# Mutational analysis of a minibinder against anti-sigma F factor

The target is anti-sigma F factor from Oceanobacillus iheyensis, whose family holds the sporulation factor sigma F in check. The binding site comprises an exposed β-strand near its N-terminus and the largely hydrophobic face of the adjacent helix. All structures here are models, and the effects on binding are estimates drawn from them without experimental testing.

Target sequence: MKNEMSLAFASVSENEAFARVAVASFITQLDPTMDELTEIKTVVSEAVTNSIIHGYHNEPHHKVYIECVLQDDEIEITIRDEGVGIKDIDEAREPLYTSKPELERSGMGFTIIENFMDSVEVISAPEKGTSVYMTKQLSKSKTVYN

Starting minibinder, 73 residues: LRPRDNYEDRDVIVEINVNGYIATLYFDFEGGYLDIYYDLSSDSEGLKADVSLFISNLREQYSDKQVEVKRIN

Backbone model:
């Protein structure tokens, strides 16, 4: 069984607050721990803030898109904008993919996202917008040795 | 005076898909109010249950607002 949620919203700070609440409300059906819930809310906040502030320069007439997929005990989150893209990542002709040094040079808090998520992939290029694809498997289905 | 389509606070649209059954939810924020309108592609019990749970969880996060929920289909 596979549940999906998608949302689209204007690039204003009030909608970032709504976005993290909506994602948190949706994933509750998987019974995440409070720490996991807080981590997801933080990740959504960081990624959406990147789109609004860096992608759109706080201009309020653009859209941010979120897709959230729940399957088994795994959460997949994609946050996409159509903004200016990540300016600190040089690329001749290829879209940027996950690279920790390049993400850290962006100054956009991707270290925090990488600390909380099991995988992070960023697809971005100047004037092509940014998509952040993230996954997290809840601890109740991970093997824990202690 | 420039017309605005940012109404915008009302432009938050959430779509929930449960096994191909779709709910579309519209969130309209104004002052101390939050109005939630939604439609369902079917009366599937699974879809209704998931939408009800989602709305219930979301209302708890906006307990400082007067929230009204209305199905529009």

In the starting complex, the binder's first strand extends the target's sheet: binder I13, E15 and N17 form backbone hydrogen bonds with target A8, S6 and E4. Binder V12, V14 and I16 meet the hydrophobic surface alongside, while the binder's second strand and helix cover the target helix around target F18. Each mutant is made from, and compared with, the working design, the best so far. Residues below belong to the binder unless assigned to the target.

## F54L

F54, in the helix, rests against target M5, A22, S25 and F26. With leucine here, predicted affinity is about the same, and the mutation is not kept. L54 retains only target A22, although new interactions appear elsewhere, including a salt bridge from R10 to target E14. A smaller hydrophobic residue seems adequate.

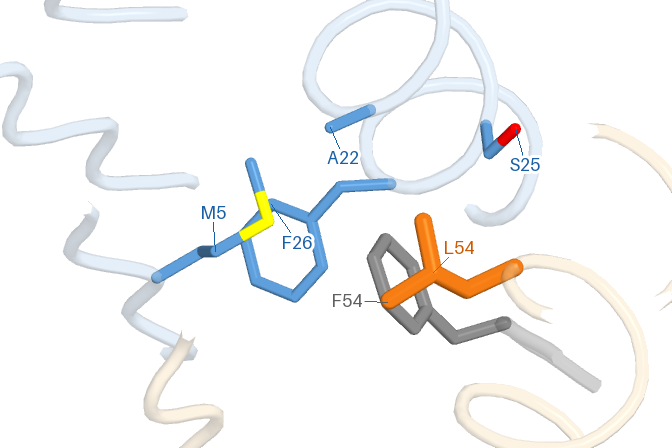
F54L beside target M5, A22, S25 and F26, with the old side chain in gray, the new one in orange and target residues in blue. In every panel, a dashed line is a polar contact in that particular model; a bond that most other predictions lack is treated as absent in the text.

## V14L + I36V

V14, in the first strand, contacts target M5, L7 and F18; I36, in the third, has no stable target contact. The mutant is a poorer predicted binder and is dropped. L14 loses target F18, and F54 separates from target M5 and F26. The larger leucine may crowd the interface, though I36V could contribute by altering the binder's own packing.

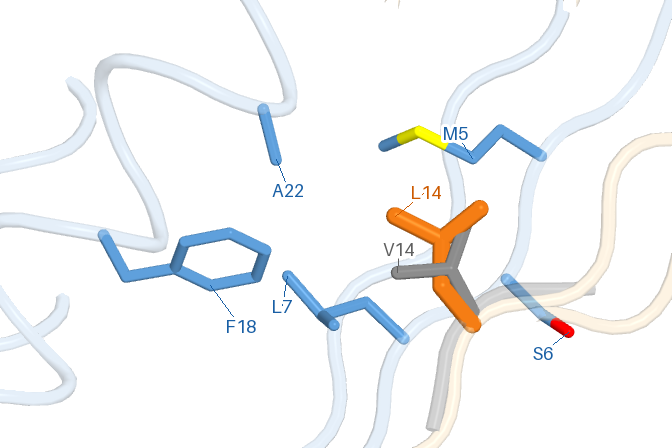
V14L among target M5, S6, L7, F18 and A22.

## N57D

Helix residue N57 lies against target S25 and hydrogen-bonds to its backbone. Aspartate is predicted to destabilize the complex, so asparagine stays. D57 still hydrogen-bonds to target S25, but no longer to its backbone, and L58 loses target F18. The likely cause is that a carboxylate, unlike an amide, cannot donate a hydrogen bond to a backbone carbonyl.

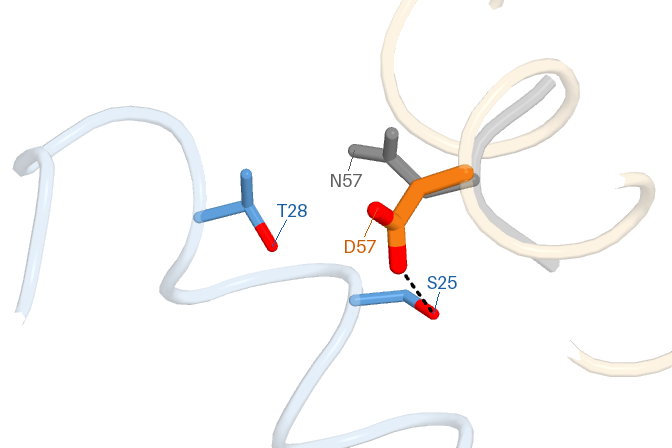
N57D with target S25 and T28.

## D11E + I13V + N19D + E60D

In the first strand, D11 grazes target F9 and I13 pairs with target A8. Loop residue N19 contacts target M1, while helix residue E60 has no regular partner. Predicted affinity hardly changes, and the working design stands. V13 and D19 make only faint contacts, and E11 and D60 nothing persistent. The contacts do not explain why losing the pairing with target A8 costs so little.

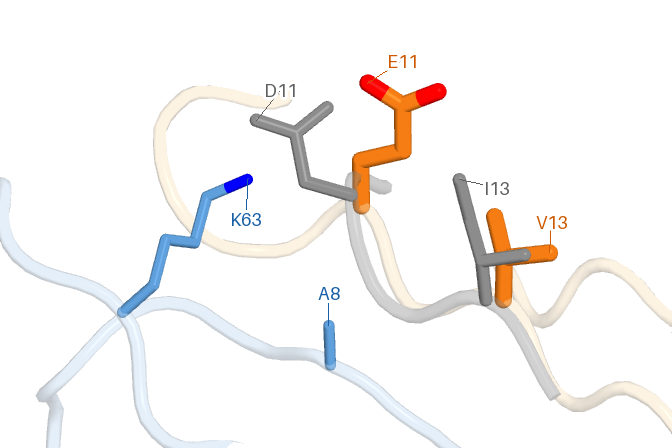
I13V and D11E with target A8 and K63.

## E15T + N19W

E15 pairs with the backbone of target S6, and N19 touches target M1. The combination is computed to be unfavorable and is set aside. Both contacts survive, and W19 adds backbone pairing with target K2, but V12 loses target F9 and D50 its hydrogen bond to target N3. The bulky indole may shift the binder, although neither mutation is tested alone.

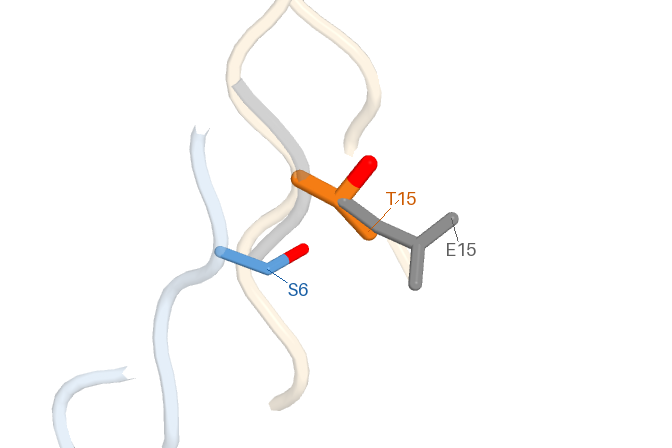
E15T opposite target S6.

## N17H

N17, in the first strand, pairs with target E4. Histidine proves neutral by the score and is not adopted. H17 keeps the pairing, presumably because main-chain hydrogen bonds depend little on the side chain.

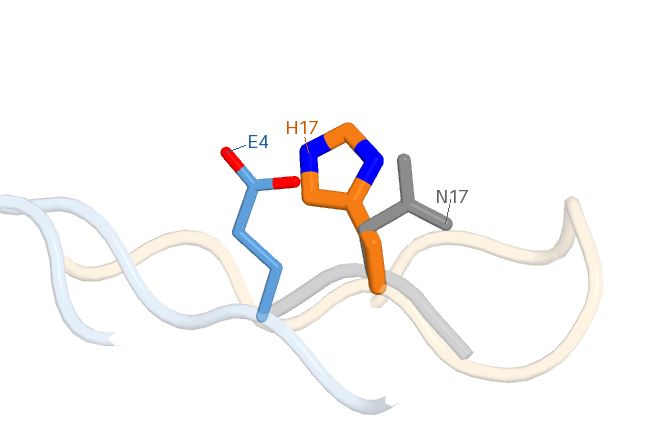
N17H opposite target E4.

## V12I + G46R

V12 sits against target F9 and F18, whereas G46, in the helix, has no lasting contact. This mutant is predicted to stabilize the complex and becomes the working design. I12 contacts target N15 and F18, and R46 reaches target M1. Both larger side chains may bury more surface, arginine through its aliphatic stem, but their shares cannot be separated here.

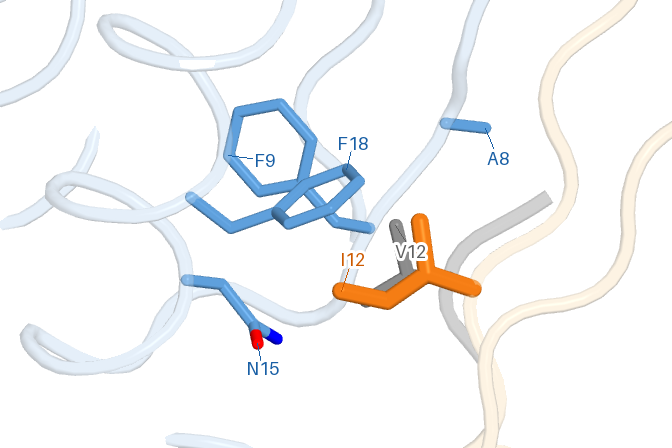
V12I among target A8, F9, N15 and F18.

## E15Q

Glutamine removes the charge from E15, the backbone partner of target S6. The result is a comparable predicted binder, which is not retained. Q15 preserves the pairing, suggesting that it needs no negative charge.

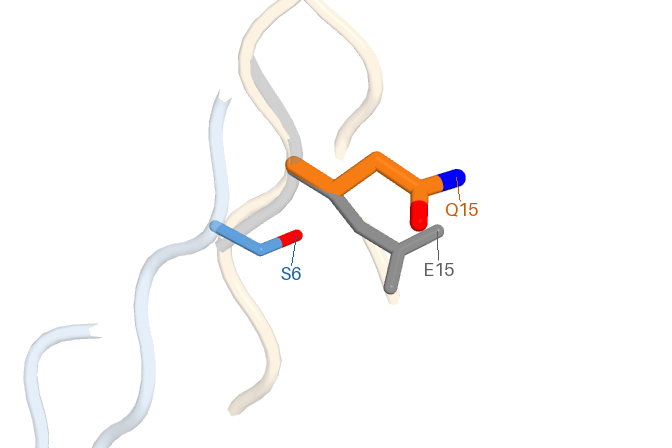
E15Q beside target S6.

## F27Y + F29I + D50S + F54Q

F27 and F29, in the second strand, both touch target F18. In the helix, D50 hydrogen-bonds to target N3, and F54 covers target M5, A22, S25 and F26. Predicted affinity is far lower, and the mutant is discarded. Y27 and I29 still meet target F18, S50 makes only glancing contacts, and Q54 hydrogen-bonds to the backbone of target A22 and F26. Meanwhile, V14 loses target F18 and I16 loses target F26. Burying polar groups in this hydrophobic patch probably costs more than the new bonds repay, though no single mutation can be blamed.

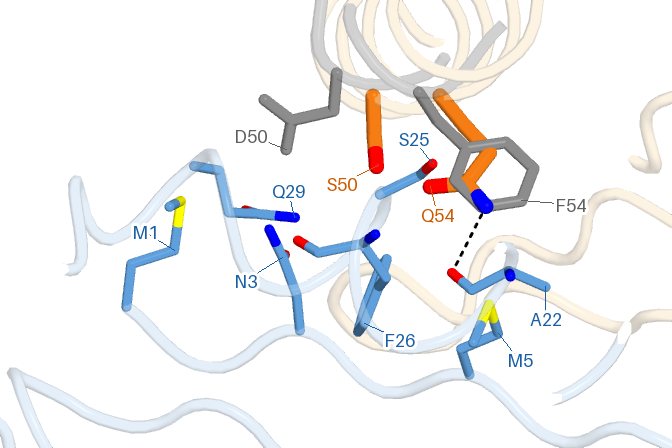
F54Q and D50S with target N3, M5, A22, S25, F26 and Q29.

## R10A + V14A + E15T + D50Q

Loop residue R10 lacks a stable partner, V14 contacts target M5, L7 and F18, E15 pairs with target S6, and D50 bonds to target N3. Slightly superior by the score, this mutant becomes the working design. A10 remains unengaged and A14 only brushes the target strand, but T15 adds a hydrogen bond to target S6, Q50 bonds to target Q29, and I13 regains its pairing with target A8.

These bonds may offset the lost packing. Since A14 also gives up target F18, bulk looks a likelier problem for the earlier L14 than that missing contact.

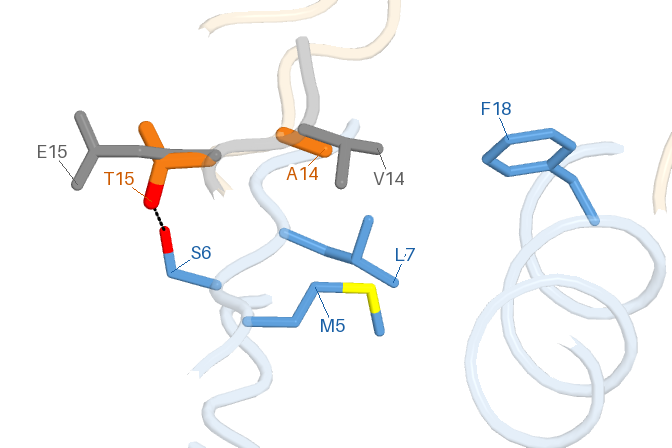
V14A and E15T with target M5, S6, L7 and F18.

## I16L + V18I + N19D + R46S

I16 contacts target M5 and F26, V18 and N19 skim the region around target K2, and R46 touches target M1. The mutations are computed to be neutral together, and the working design is unchanged. L16 keeps the same partners and I18 gains target N3, while D19 remains marginal and S46 loses target M1. Gains and losses may cancel.

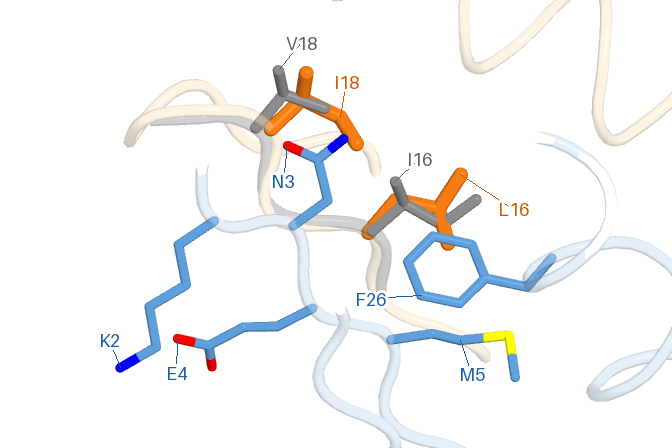
I16L and V18I with target K2, N3, E4, M5 and F26.

## I12F + V18N

I12 now meets target F9, N15 and F18, and V18 lies loosely by target K2 and N3. Predicted affinity stays level, so neither mutation is kept. F12 adds target L7 and N18 remains peripheral. The ring appears to fit, but any benefit may be offset as R46 loses target M1 and Q50 its bond to target Q29.

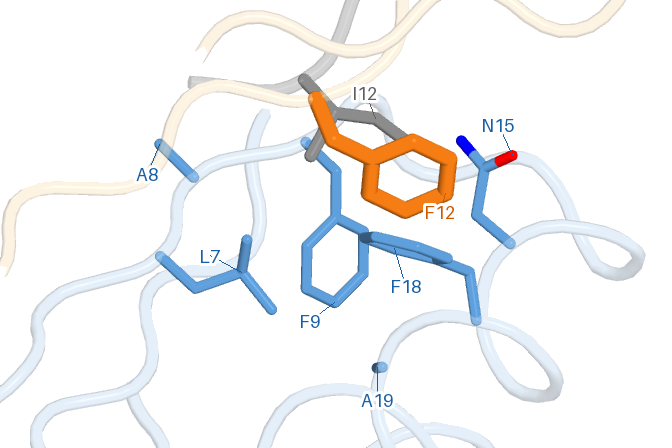
I12F among target L7, A8, F9, N15, F18 and A19.

## I13F + R46I

I13 pairs with target A8, and R46 leans on target M1. The mutant is equivalent by the score and is not carried forward. F13 keeps the pairing and also lies against target A8, while I46 maintains contact with target M1. This hints that nonpolar contact matters more than charge at position 46.

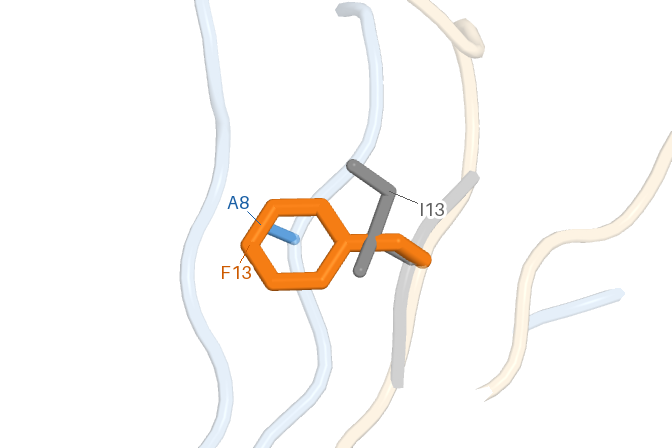
I13F beside target A8.

## F29V + F54Y

F29 touches target F18, and F54 spans target M5, A22, S25 and F26. Replacing both gives a poorer predicted binder, and the phenylalanines stay. V29 still reaches target F18; Y54 contacts target M5, S25 and F26 and hydrogen-bonds to the backbone of target A22. Either the cost of removing water from the hydroxyl or thinner coverage by valine could be responsible.

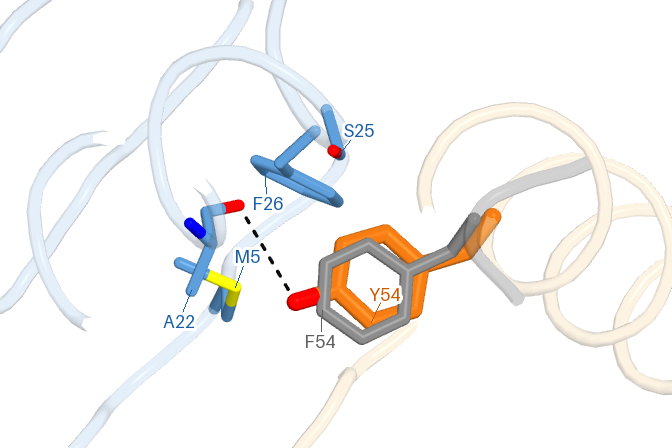
F54Y with target M5, A22, S25 and F26.

## N19D

N19, in the loop after the first strand, has only a tenuous contact with target K2. Predicted affinity is higher with aspartate, and this mutant becomes the working design. D19 forms a backbone hydrogen bond with target N3, N17 settles against target E4, F54 reaches target F18, and N57 bonds to target S25.

The negative charge may suit the nearby N-terminus and K2 of the target. In the earlier neutral mutants containing N19D, the accompanying mutations or different background may have masked its benefit.

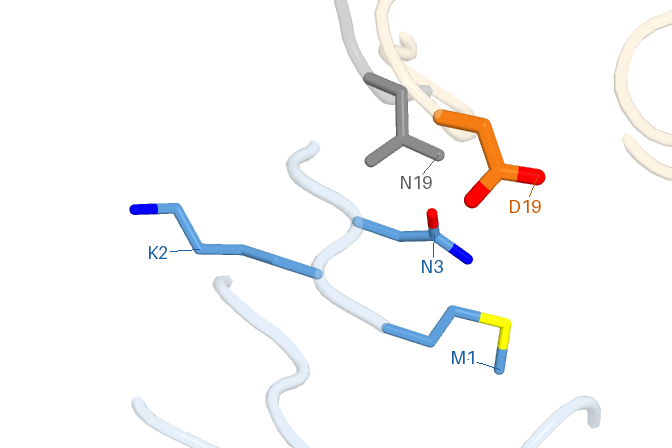
N19D near target M1, K2 and N3.

## R46S

R46 extends from the helix to target M1. Serine, now introduced alone, is predicted to destabilize the complex, so arginine remains. S46 has no persistent contact, and the interactions just gained by D19, F54 and N57 disappear. Given the tolerance of isoleucine, serine is probably too short to hold target M1. Its cost may also have cancelled the benefit of N19D when they appeared together.

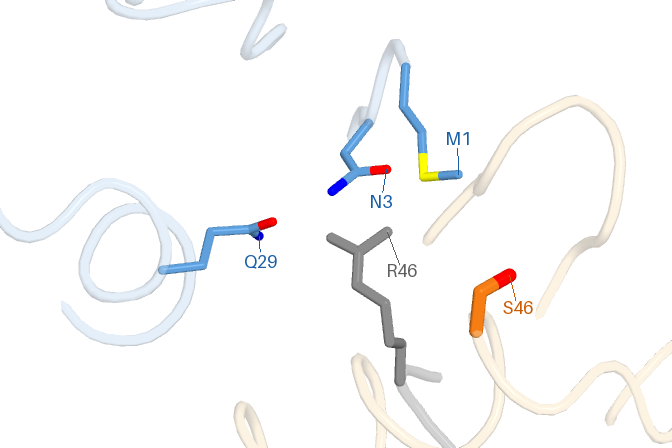
R46S with target M1, N3 and Q29.

## F27Y + Q50R

F27 contacts target F18, while Q50 lies against target Q29 and hydrogen-bonds to it. The pair is computed to be strongly unfavorable and is rejected. Y27 and R50 preserve these interactions, so their own contacts do not explain the drop, although D19 and N57 lose their hydrogen bonds and F54 leaves target F18. A buried hydroxyl, or repulsion between R50 and R46, might disturb the fit.

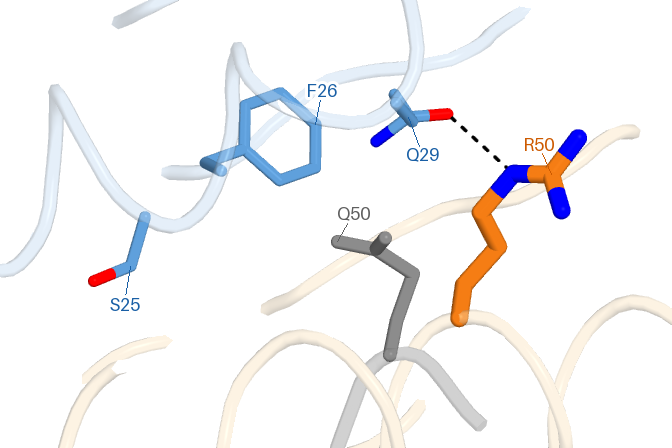
Q50R with target S25, F26 and Q29.

## I12S + I13Y + V18S + F54Y

I12 contacts target F9 and F18, I13 pairs with target A8, V18 grazes target N3, and F54 meets target F18 and A22. Far inferior by the score, the mutant leaves the working design in place. S12 and Y13 keep their partners, S18 hydrogen-bonds to target N3, and Y54 bonds to the backbone of target A22 but leaves target F18. Serine between aromatic rings and another hydroxyl against the target helix plausibly weaken hydrophobic burial, though the effects are not isolated.

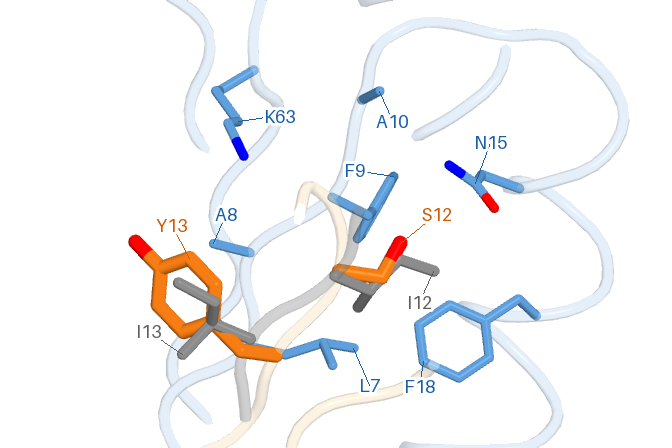
I12S and I13Y with target L7, A8, F9, A10, N15 and F18.

## The final design

The best design carries R10A + V12I + V14A + E15T + N19D + G46R + D50Q. It is a far better predicted binder than the start, and its interface is modeled with confidence.

Final sequence: LRPRDNYEDADIIATINVDGYIATLYFDFEGGYLDIYYDLSSDSERLKAQVSLFISNLREQYSDKQVEVKRIN

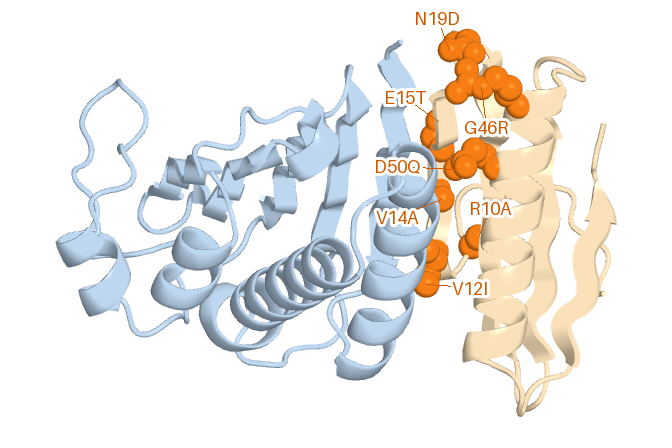
The final complex, with the target in pale blue, the binder in pale orange and side chains that differ from the start as orange spheres.

## What the target wants from a binder

The predictions favor a binder that pairs with the target strand and surrounds target F18 with hydrophobic side chains. Binder positions 13, 15 and 17 supply the backbone pairing and tolerate varied side chains. I12, F27, F29, F54, L58 and Y62 enclose target F18, with I16 covering target F26. Position 12 accepts isoleucine or phenylalanine, position 54 accepts phenylalanine or leucine, and position 14 appears to suit a small residue.

At the rim, the models favor aspartate at 19, an amide at 57 beside target S25, and a side chain at 46 large enough to reach target M1. Glutamine at 50 offers a compatible partner for target Q29.

The clearest mutations to avoid are N57D and R46S, each computed to be unfavorable alone. Added polarity at 12, 27 or 54, smaller residues at 29, leucine at 14, tryptophan at 19 and arginine at 50 also accompany lower predicted affinity, though only in combinations. Overall, the predictions favor keeping the center of the interface nonpolar, even where a polar replacement could add a hydrogen bond.